# Minibinder edits against a Hymenolepididae GST C-terminal domain-containing protein

The target was a GST C-terminal domain-containing protein from Hymenolepididae, possibly a single domain of it.

Target sequence: MNSKDLQLLKMGEEQAYLIPKSDYELALQLQYLEWKDKFLSQQGDKKSQRILLNQLSEDMISKTFLSGCNLRVIDLVIAEIIQEHVQNLSFDEKESLHGLLRWYSTVQKHQPCLVAIPFQRTKIY

Starting binder: SESMEEQRERNEEEMRRELRKLREMIIQYGEDAIKLLKKKEEEGASEEEIEEIRRLAVKNLREMLRNVKRHPKYFSEEDQRIIERLIREIQ

This is the structural model for those sequences.
């Protein structure tokens, strides 16, 4: 069995895990949709949006994905909403948002159409 | 301004839309698995390889079916029947 066959079969496993597995998990994911609504409502208020990104980053220090140990549809939704902000972070902002960026990078590896975090080759910029 | 109930309903509808996209991916996965099996049969792949691909595809579709059944508010009985049909076609 070649690597393309294995990738197709692995995609099926990942797709199966995107579905919430309990009412508790679904409720948690709906809480992140409330976070999304707050974030989008602060468009044009960079300070308020940054506070929300900091809160999300702190949430993600202790978890691999938003719902816990497994990638779920909510990870894809939230990553898509914030990808433009992630692209525009300064070096210092990247240092302060390490939980968020670690999570985003993990999700981006599963969905490469998301914007990658820009590589910082030098800190003299 | 929007009430708490209206916000909850909007968020539930948004989740429903996202899960519907996932339904389409599940169907595509099943169809792609059927195509892979047909291709391997045409290439003369061993019985062991064909059975391993079949086993893994059915395992994944059964897990998807189990998950779909957990959320009748978001997935219909037709969604279940579609996945069951894909499993039967692979077996």
């Amino acid at each position: 069995m070649n690597s393309k066959d294995l990738q197709l079969l692995k995609m099926g496993e990942e797709q199966a895990y995107l579905i919430p597995k309990s009412d508790y998990e679904l409720a948690l994911q709906l809480q992140y949709l409330e976070w999304k609504d707050k974030f989008l409502s602060q468009q044009g208020d960079k300070k308020s949006q940054r506070i929300l990104l900091n809160q999300l980053s702190e949430d993600m220090i202790s978890k691999t994905f938003l719902s816990g140990c497994n990638l779920r549809v909510i990870d894809l939704v939230i990553a898509e909403i914030i990808q433009e902000h992630v692209q525009n972070l300064s070096f210092d902002e990247k240092e302060s948002l390490h939980g968020l960026l670690r999570w985003y990078s993990t999700v981006q590896k599963h969905q490469p159409c998301l914007v990658a975090i820009p590589f910082q080759r030098t800190k003299i910029y | 301004s929007e009430s708490m109930e209206e916000q909850r309903e909007r968020n539930e509808e948004e989740m429903r839309r996202e899960l519907r996209k996932l339904r389409e991916m599940i169907i595509q996965y099943g169809e792609d698995a059927i195509k892979l099996l047909k291709k391997k049969e045409e290439e003369g792949a061993s019985e062991e390889e064909i059975e391993e691909i079949r086993r893994l595809a059915v395992k994944n579709l059964r897990e998807m079916l189990r998950n779909v059944k957990r959320h009748p508010k978001y997935f219909s009985e037709e969604d279940q029947r579609i996945i069951e049909r894909l499993i039967r076609e692979i077996q």

All structures and binding outcomes here are computed predictions, not assay measurements.

## The two binder helices

The first mutant, N67G in binder helix 2, came out ahead of the starting design in the prediction and became the reference. Asparagine had hydrogen-bonded to the backbone of target A16 and rested against I19, which glycine only grazed. Elsewhere, binder E52 and I53 picked up target M1 and L9, and binder R70 bonded to the target's P20 backbone. Removing the side chain may have let the helix settle more snugly.

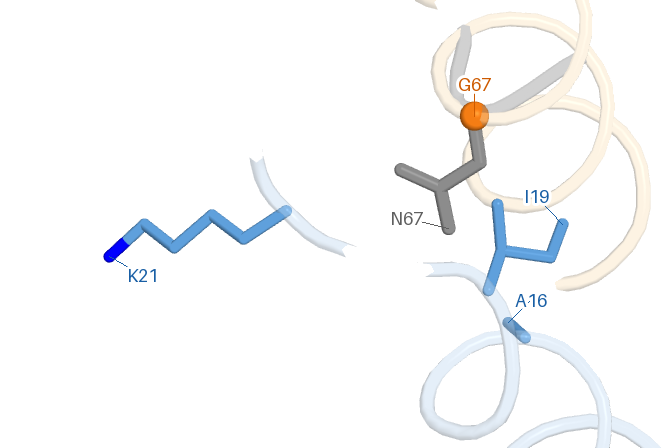
N67G beside target A16, I19 and K21, with the old side chain gray, the new one orange and target residues blue. The close-ups each come from a single predicted structure, whose polar contacts are dashed; the description keeps to bonds found in a majority of the models.

R17E, in helix 1, left the prediction essentially unchanged and was not kept. Neither residue touched the target consistently, so the charge reversal had no direct partner.

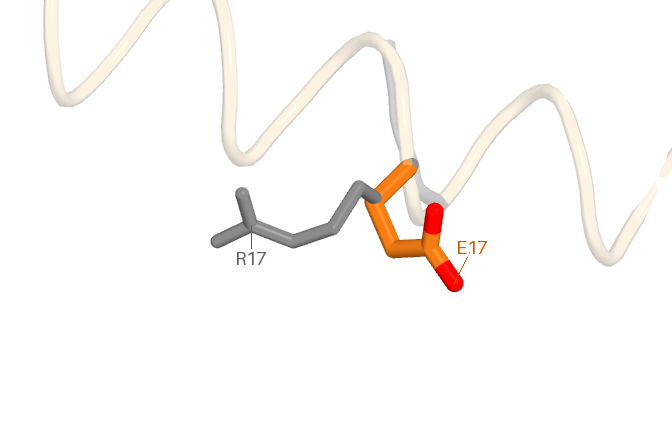
R17E, with no target residue near enough to be drawn.

With E49S and I53R together in helix 2, the modelled interface deteriorated sharply. Binder E49 had sat near the like-charged target D5, and I53 against target M1 and L9. The mutant could not be placed reliably. A charged arginine on that hydrophobic patch was a plausible cause, but neither edit was tested alone.

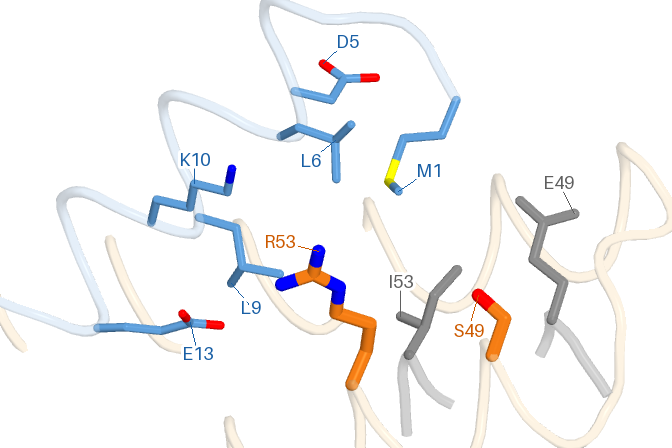
I53R and E49S with target M1, D5, L6, L9, K10 and E13.

The pair L36Y and R70K was computed to be unfavorable. In helix 1, L36 had leaned on target D5 and L8, while R70 in helix 2 had bonded to the backbone of target P20 and K21. No dependable binding mode emerged. Tyrosine may have been too bulky, or lysine a poor substitute for arginine's spread of hydrogen-bond donors.

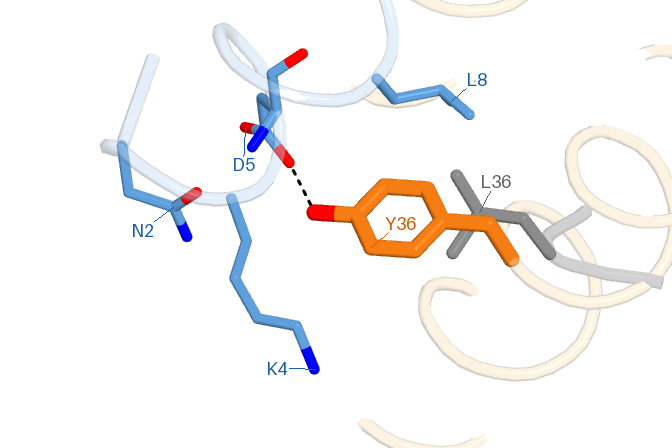
L36Y with target N2, K4, D5 and L8.

D32S in helix 1 made no real computed difference and was set aside. Serine touched target L8 as aspartate had, suggesting that this contact did not need the charge.

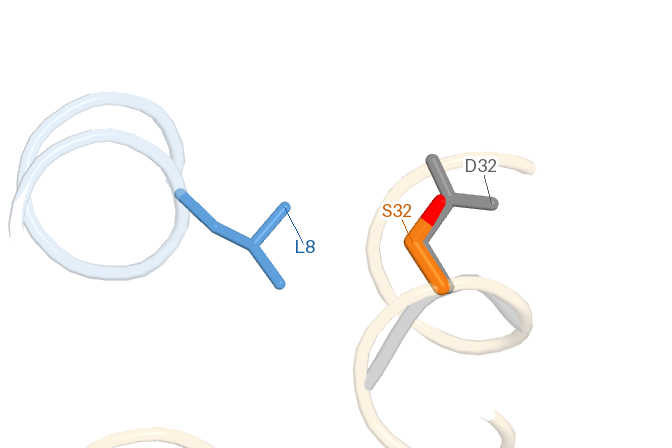
D32S next to target L8.

## The central patch and its surroundings

The modelled interface improved with M64A in helix 2, which was carried forward. Methionine had spanned target G12, Q15 and A16, whereas alanine met only A16. Binder I26 now reached target Q15 and I19, and binder N11 bonded to target D37, although R70 lost its bond to target P20. The target's small G12 and A16 leave its backbone near the surface, so a short side chain probably allowed a closer fit.

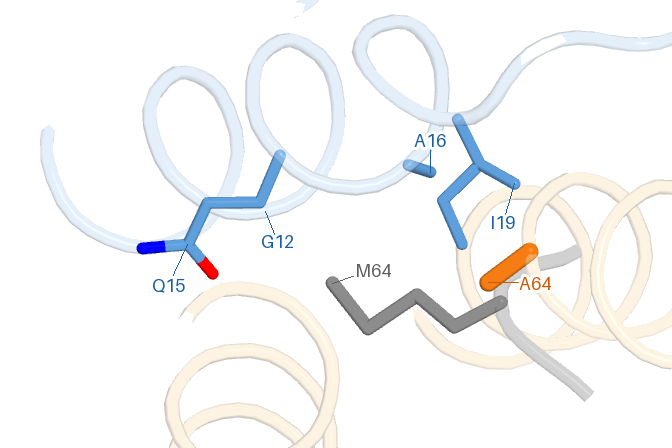
M64A facing target G12, Q15, A16 and I19.

M25L in helix 1 was computed to be favorable and joined the reference. Both side chains lay against target Q15, so the contacts did not explain the gain. Leucine's lower flexibility may have helped.

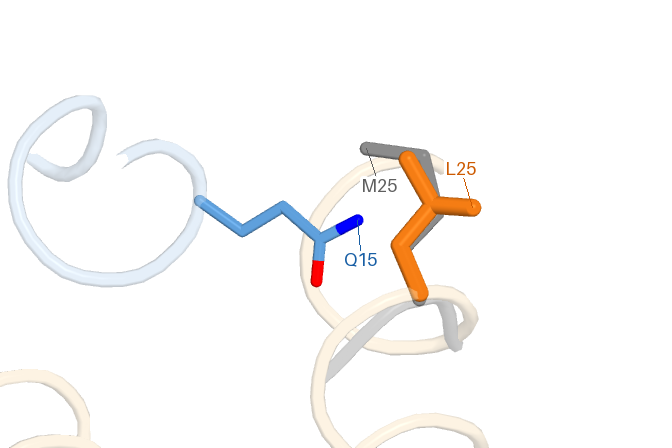
M25L alongside target Q15.

Combining L22G and A64R put the mutant far behind in the prediction, with no trustworthy placement on the target. In helix 1, L22 had nestled among target Q15, L18 and I19, while A64 faced target A16. Glycine removed a hydrophobic side chain and arginine added bulk and charge, and either could have upset the fit.

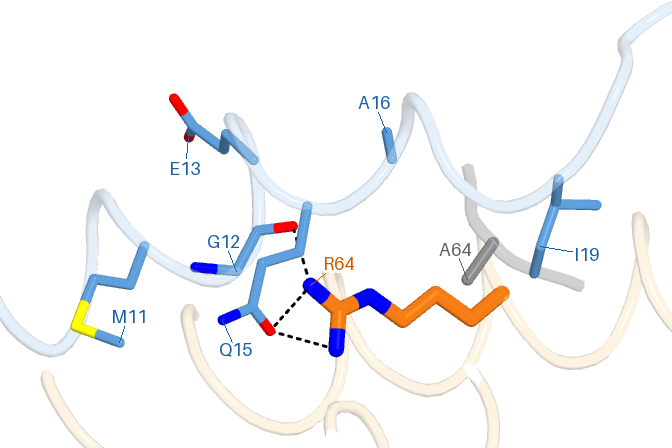
A64R with target M11, G12, E13, Q15, A16 and I19.

E2P, in the binder's N-terminal loop, came out level with the reference and was dropped. Neither residue engaged the target steadily. The salt bridge from binder R10 to target D37 disappeared without evident cost.

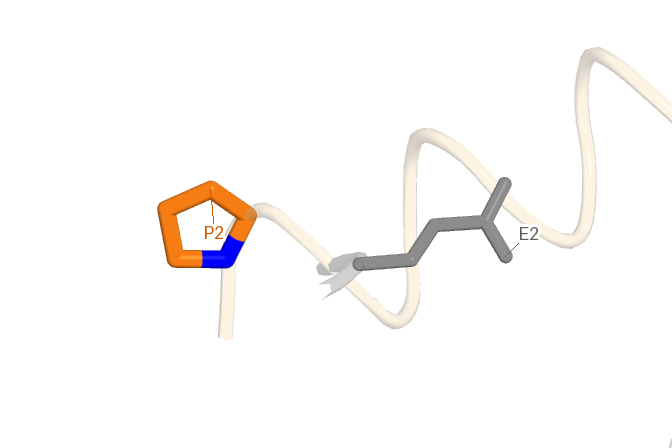
E2P, with the old binder laid onto the new pose and no target residue within drawing range.

E49L with G67V, both in helix 2, was computed to be strongly unfavorable, and the binder's position became uncertain. E49 had touched target M1 near D5, and G67 had skimmed target I19, P20 and K21. Valine may have refilled the space freed by N67G, though the leucine could not be ruled out as the cause.

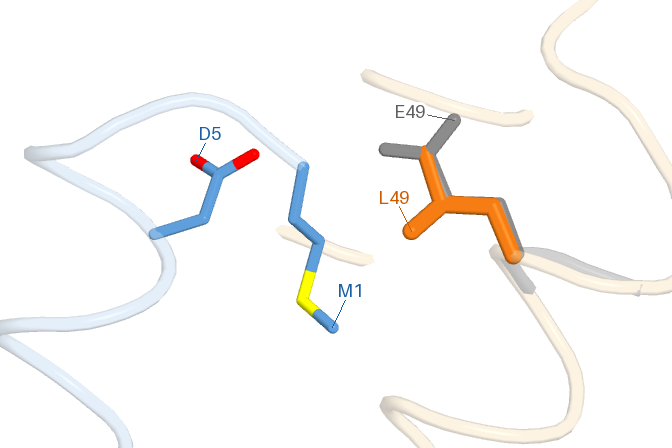
E49L near target M1 and D5, with the mutant laid onto the earlier design's pose.

Under A64I alone, the modelled interface deteriorated badly. Isoleucine touched target Q15 as well as A16, and new contacts appeared elsewhere, including binder L19 with target V73. However, binder L22 lost target I19, L25 lost target Q15, and N11 lost its bond to target D37. The branched side chain seemed to wedge the central patch apart, which flexible methionine had perhaps done less.

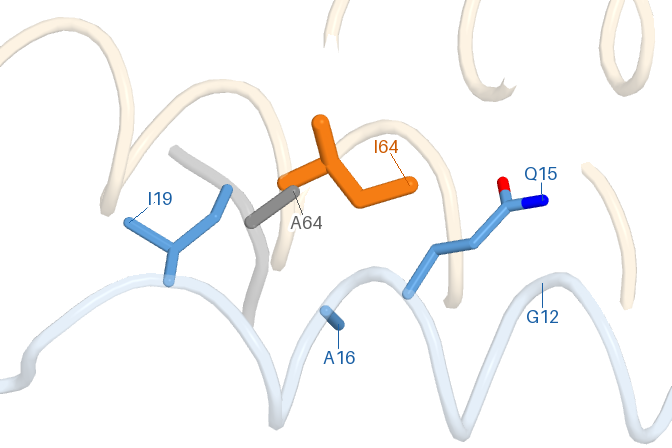
A64I opposite target G12, Q15, A16 and I19.

L56A in helix 2 came out behind in the prediction. Alanine still reached target L9, but presumably covered less of it than leucine. Binder E63 and R70 also lost their salt bridges to target K21 and D23, respectively, and new contacts from R70 to K21 and from binder E14 to target L33 evidently did not compensate.

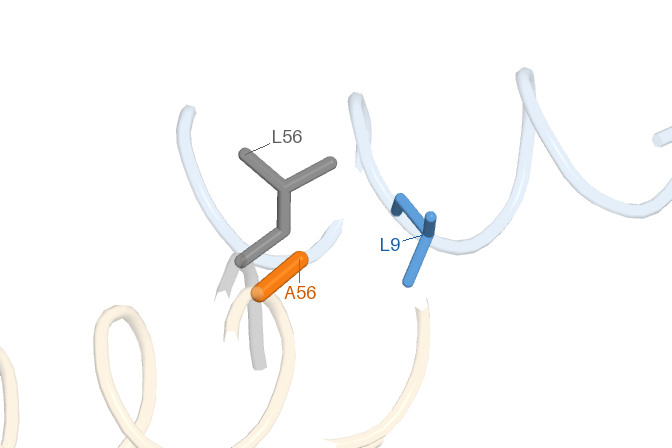
L56A beside target L9.

## The target's I19–S22 loop and its neighbors

H71E, in the loop after binder helix 2, was computed to be highly unfavorable. Histidine had hydrogen-bonded to the backbone of target P20 and lain against P20, S22 and L26. With glutamate, the model found no convincing arrangement. A carboxylate lacks both the ring and the hydrogen-bond donor, and it may have been repelled by target D23.

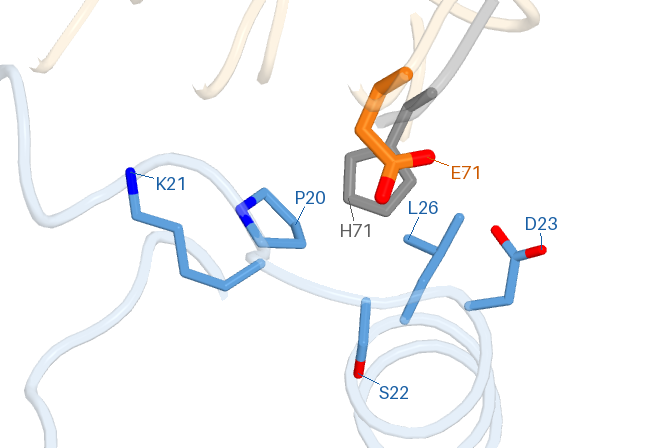
H71E among target P20, K21, S22, D23 and L26.

L22F in helix 1 fell far behind the reference in the prediction. Leucine had fitted against target Q15, L18 and I19, but the mutant had no well-defined placement. The rigid ring was probably too large for this site.

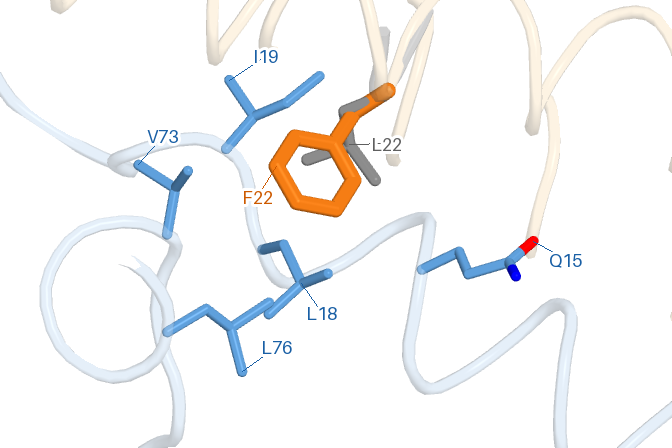
L22F with target Q15, L18, I19, V73 and L76.

With A33V and H71W, the modelled interface improved, and both edits were kept. In helix 1, valine only brushed target L8, as alanine had. Tryptophan preserved the backbone bond to target P20 and the contacts with P20, S22 and L26, and extended to D23. Binder M15 gained target V73, while N11, L25 and I26 lost target D37, Q15 and I19, respectively. The broader ring with its NH donor was a plausible source of the gain, but no mutant separated the edits.

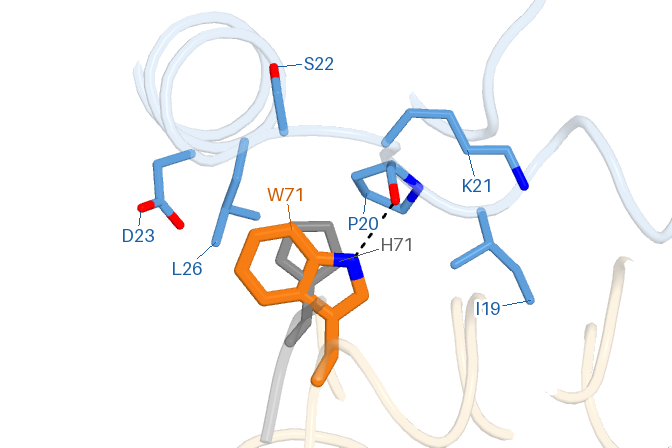
H71W with target I19, P20, K21, S22, D23 and L26.

## Along binder helix 1

L22F, made on the updated reference, was computed to be very unfavorable. This time phenylalanine could be placed, touching target A16 in addition to Q15, L18 and I19, and binder M15 gained target Q29. The added contacts did not explain the loss, though crowding would account for both L22F results.

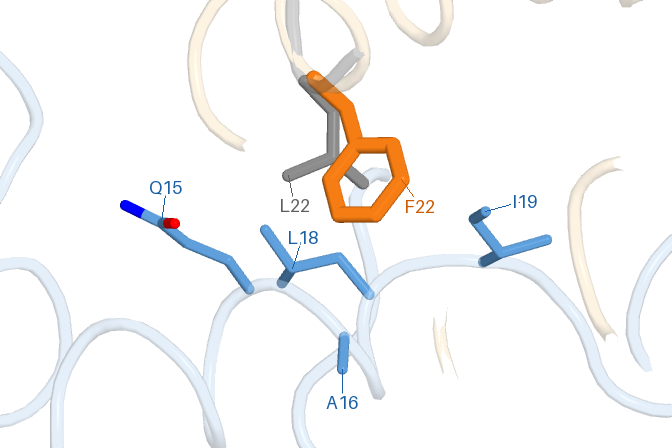
L22F against target Q15, A16, L18 and I19.

R17E, also repeated on this reference, came out ahead in the prediction and was adopted. Position 17 still had no steady target partner, but binder N11 regained its hydrogen bond to target D37. Since the same edit had been neutral earlier, its effect was probably indirect and dependent on the rest of the binder.

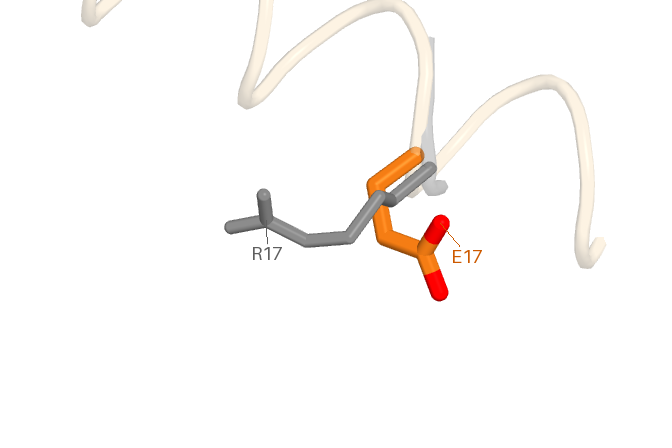
R17E, with no target residue close enough to appear.

N11R with D32M left the modelled interface about as good as before, so the reference stayed. Arginine gave up the bond to target D37, kept L33 and added L30 and E34, while binder Q7 lost target E34. Methionine retained target L8 and added M11. These gains and losses may have cancelled.

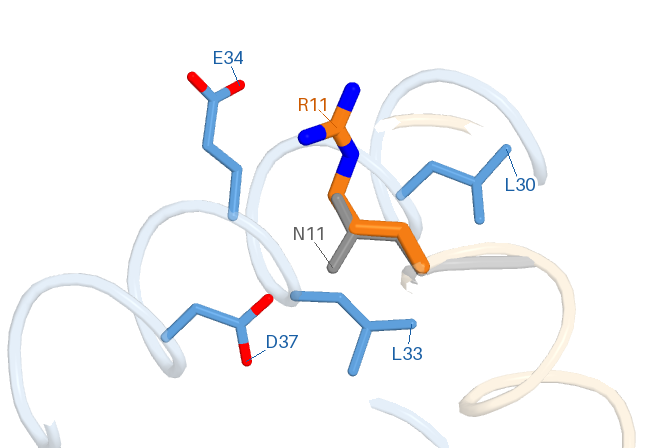
N11R near target L30, L33, E34 and D37.

## The whole interface

The best design carried M25L, A33V, M64A, N67G, H71W and R17E. It came out far ahead of the starting binder in the prediction, with a confidently modelled interface.

Final binder: SESMEEQRERNEEEMREELRKLRELIIQYGEDVIKLLKKKEEEGASEEEIEEIRRLAVKNLREALRGVKRWPKYFSEEDQRIIERLIREIQ

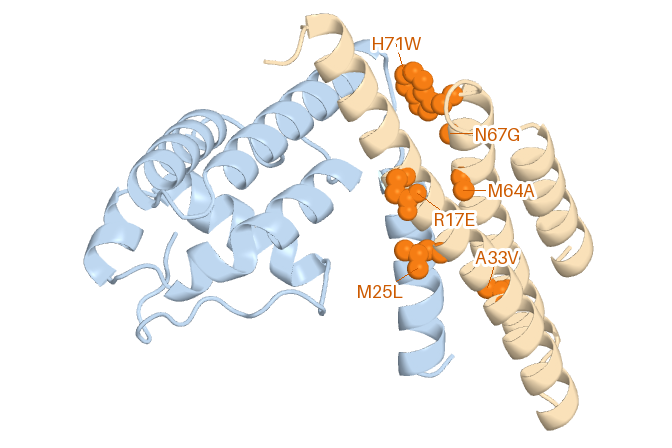
The final complex, with the target pale blue, the binder pale orange and side chains that differ from the start as orange spheres.

## What the target wants from a binder

The predictions favored a close fit over added bulk around target G12–I19: alanine at binder position 64, glycine at 67, and leucine at 22 and 25. At the target loop, they favored a ring with a hydrogen-bond donor at binder 71, either histidine or tryptophan, the latter tested only alongside V33. Near the target's N-terminus, leucine was preferred to alanine at binder 56, and binder L36 and I53 appeared worth keeping, although they were changed only in pairs.

Binder M15, Y29, Y74 and F75 supplied further hydrophobic contact, and binder N60 bonded to the target's L9 backbone, but none was varied. Salt bridges joined binder R10, E14, K40, E63 and R70 to target D37, K36, D5, K21 and D23, respectively. Binder positions 2 and 32 looked permissive, and glutamate at 17 helped in only one background.

The clearest choices to avoid, according to the predictions, were isoleucine at binder 64, phenylalanine at 22 and glutamate at 71. Binder R53, R64, G22 and V67 were also suspect, though each appeared only with another edit.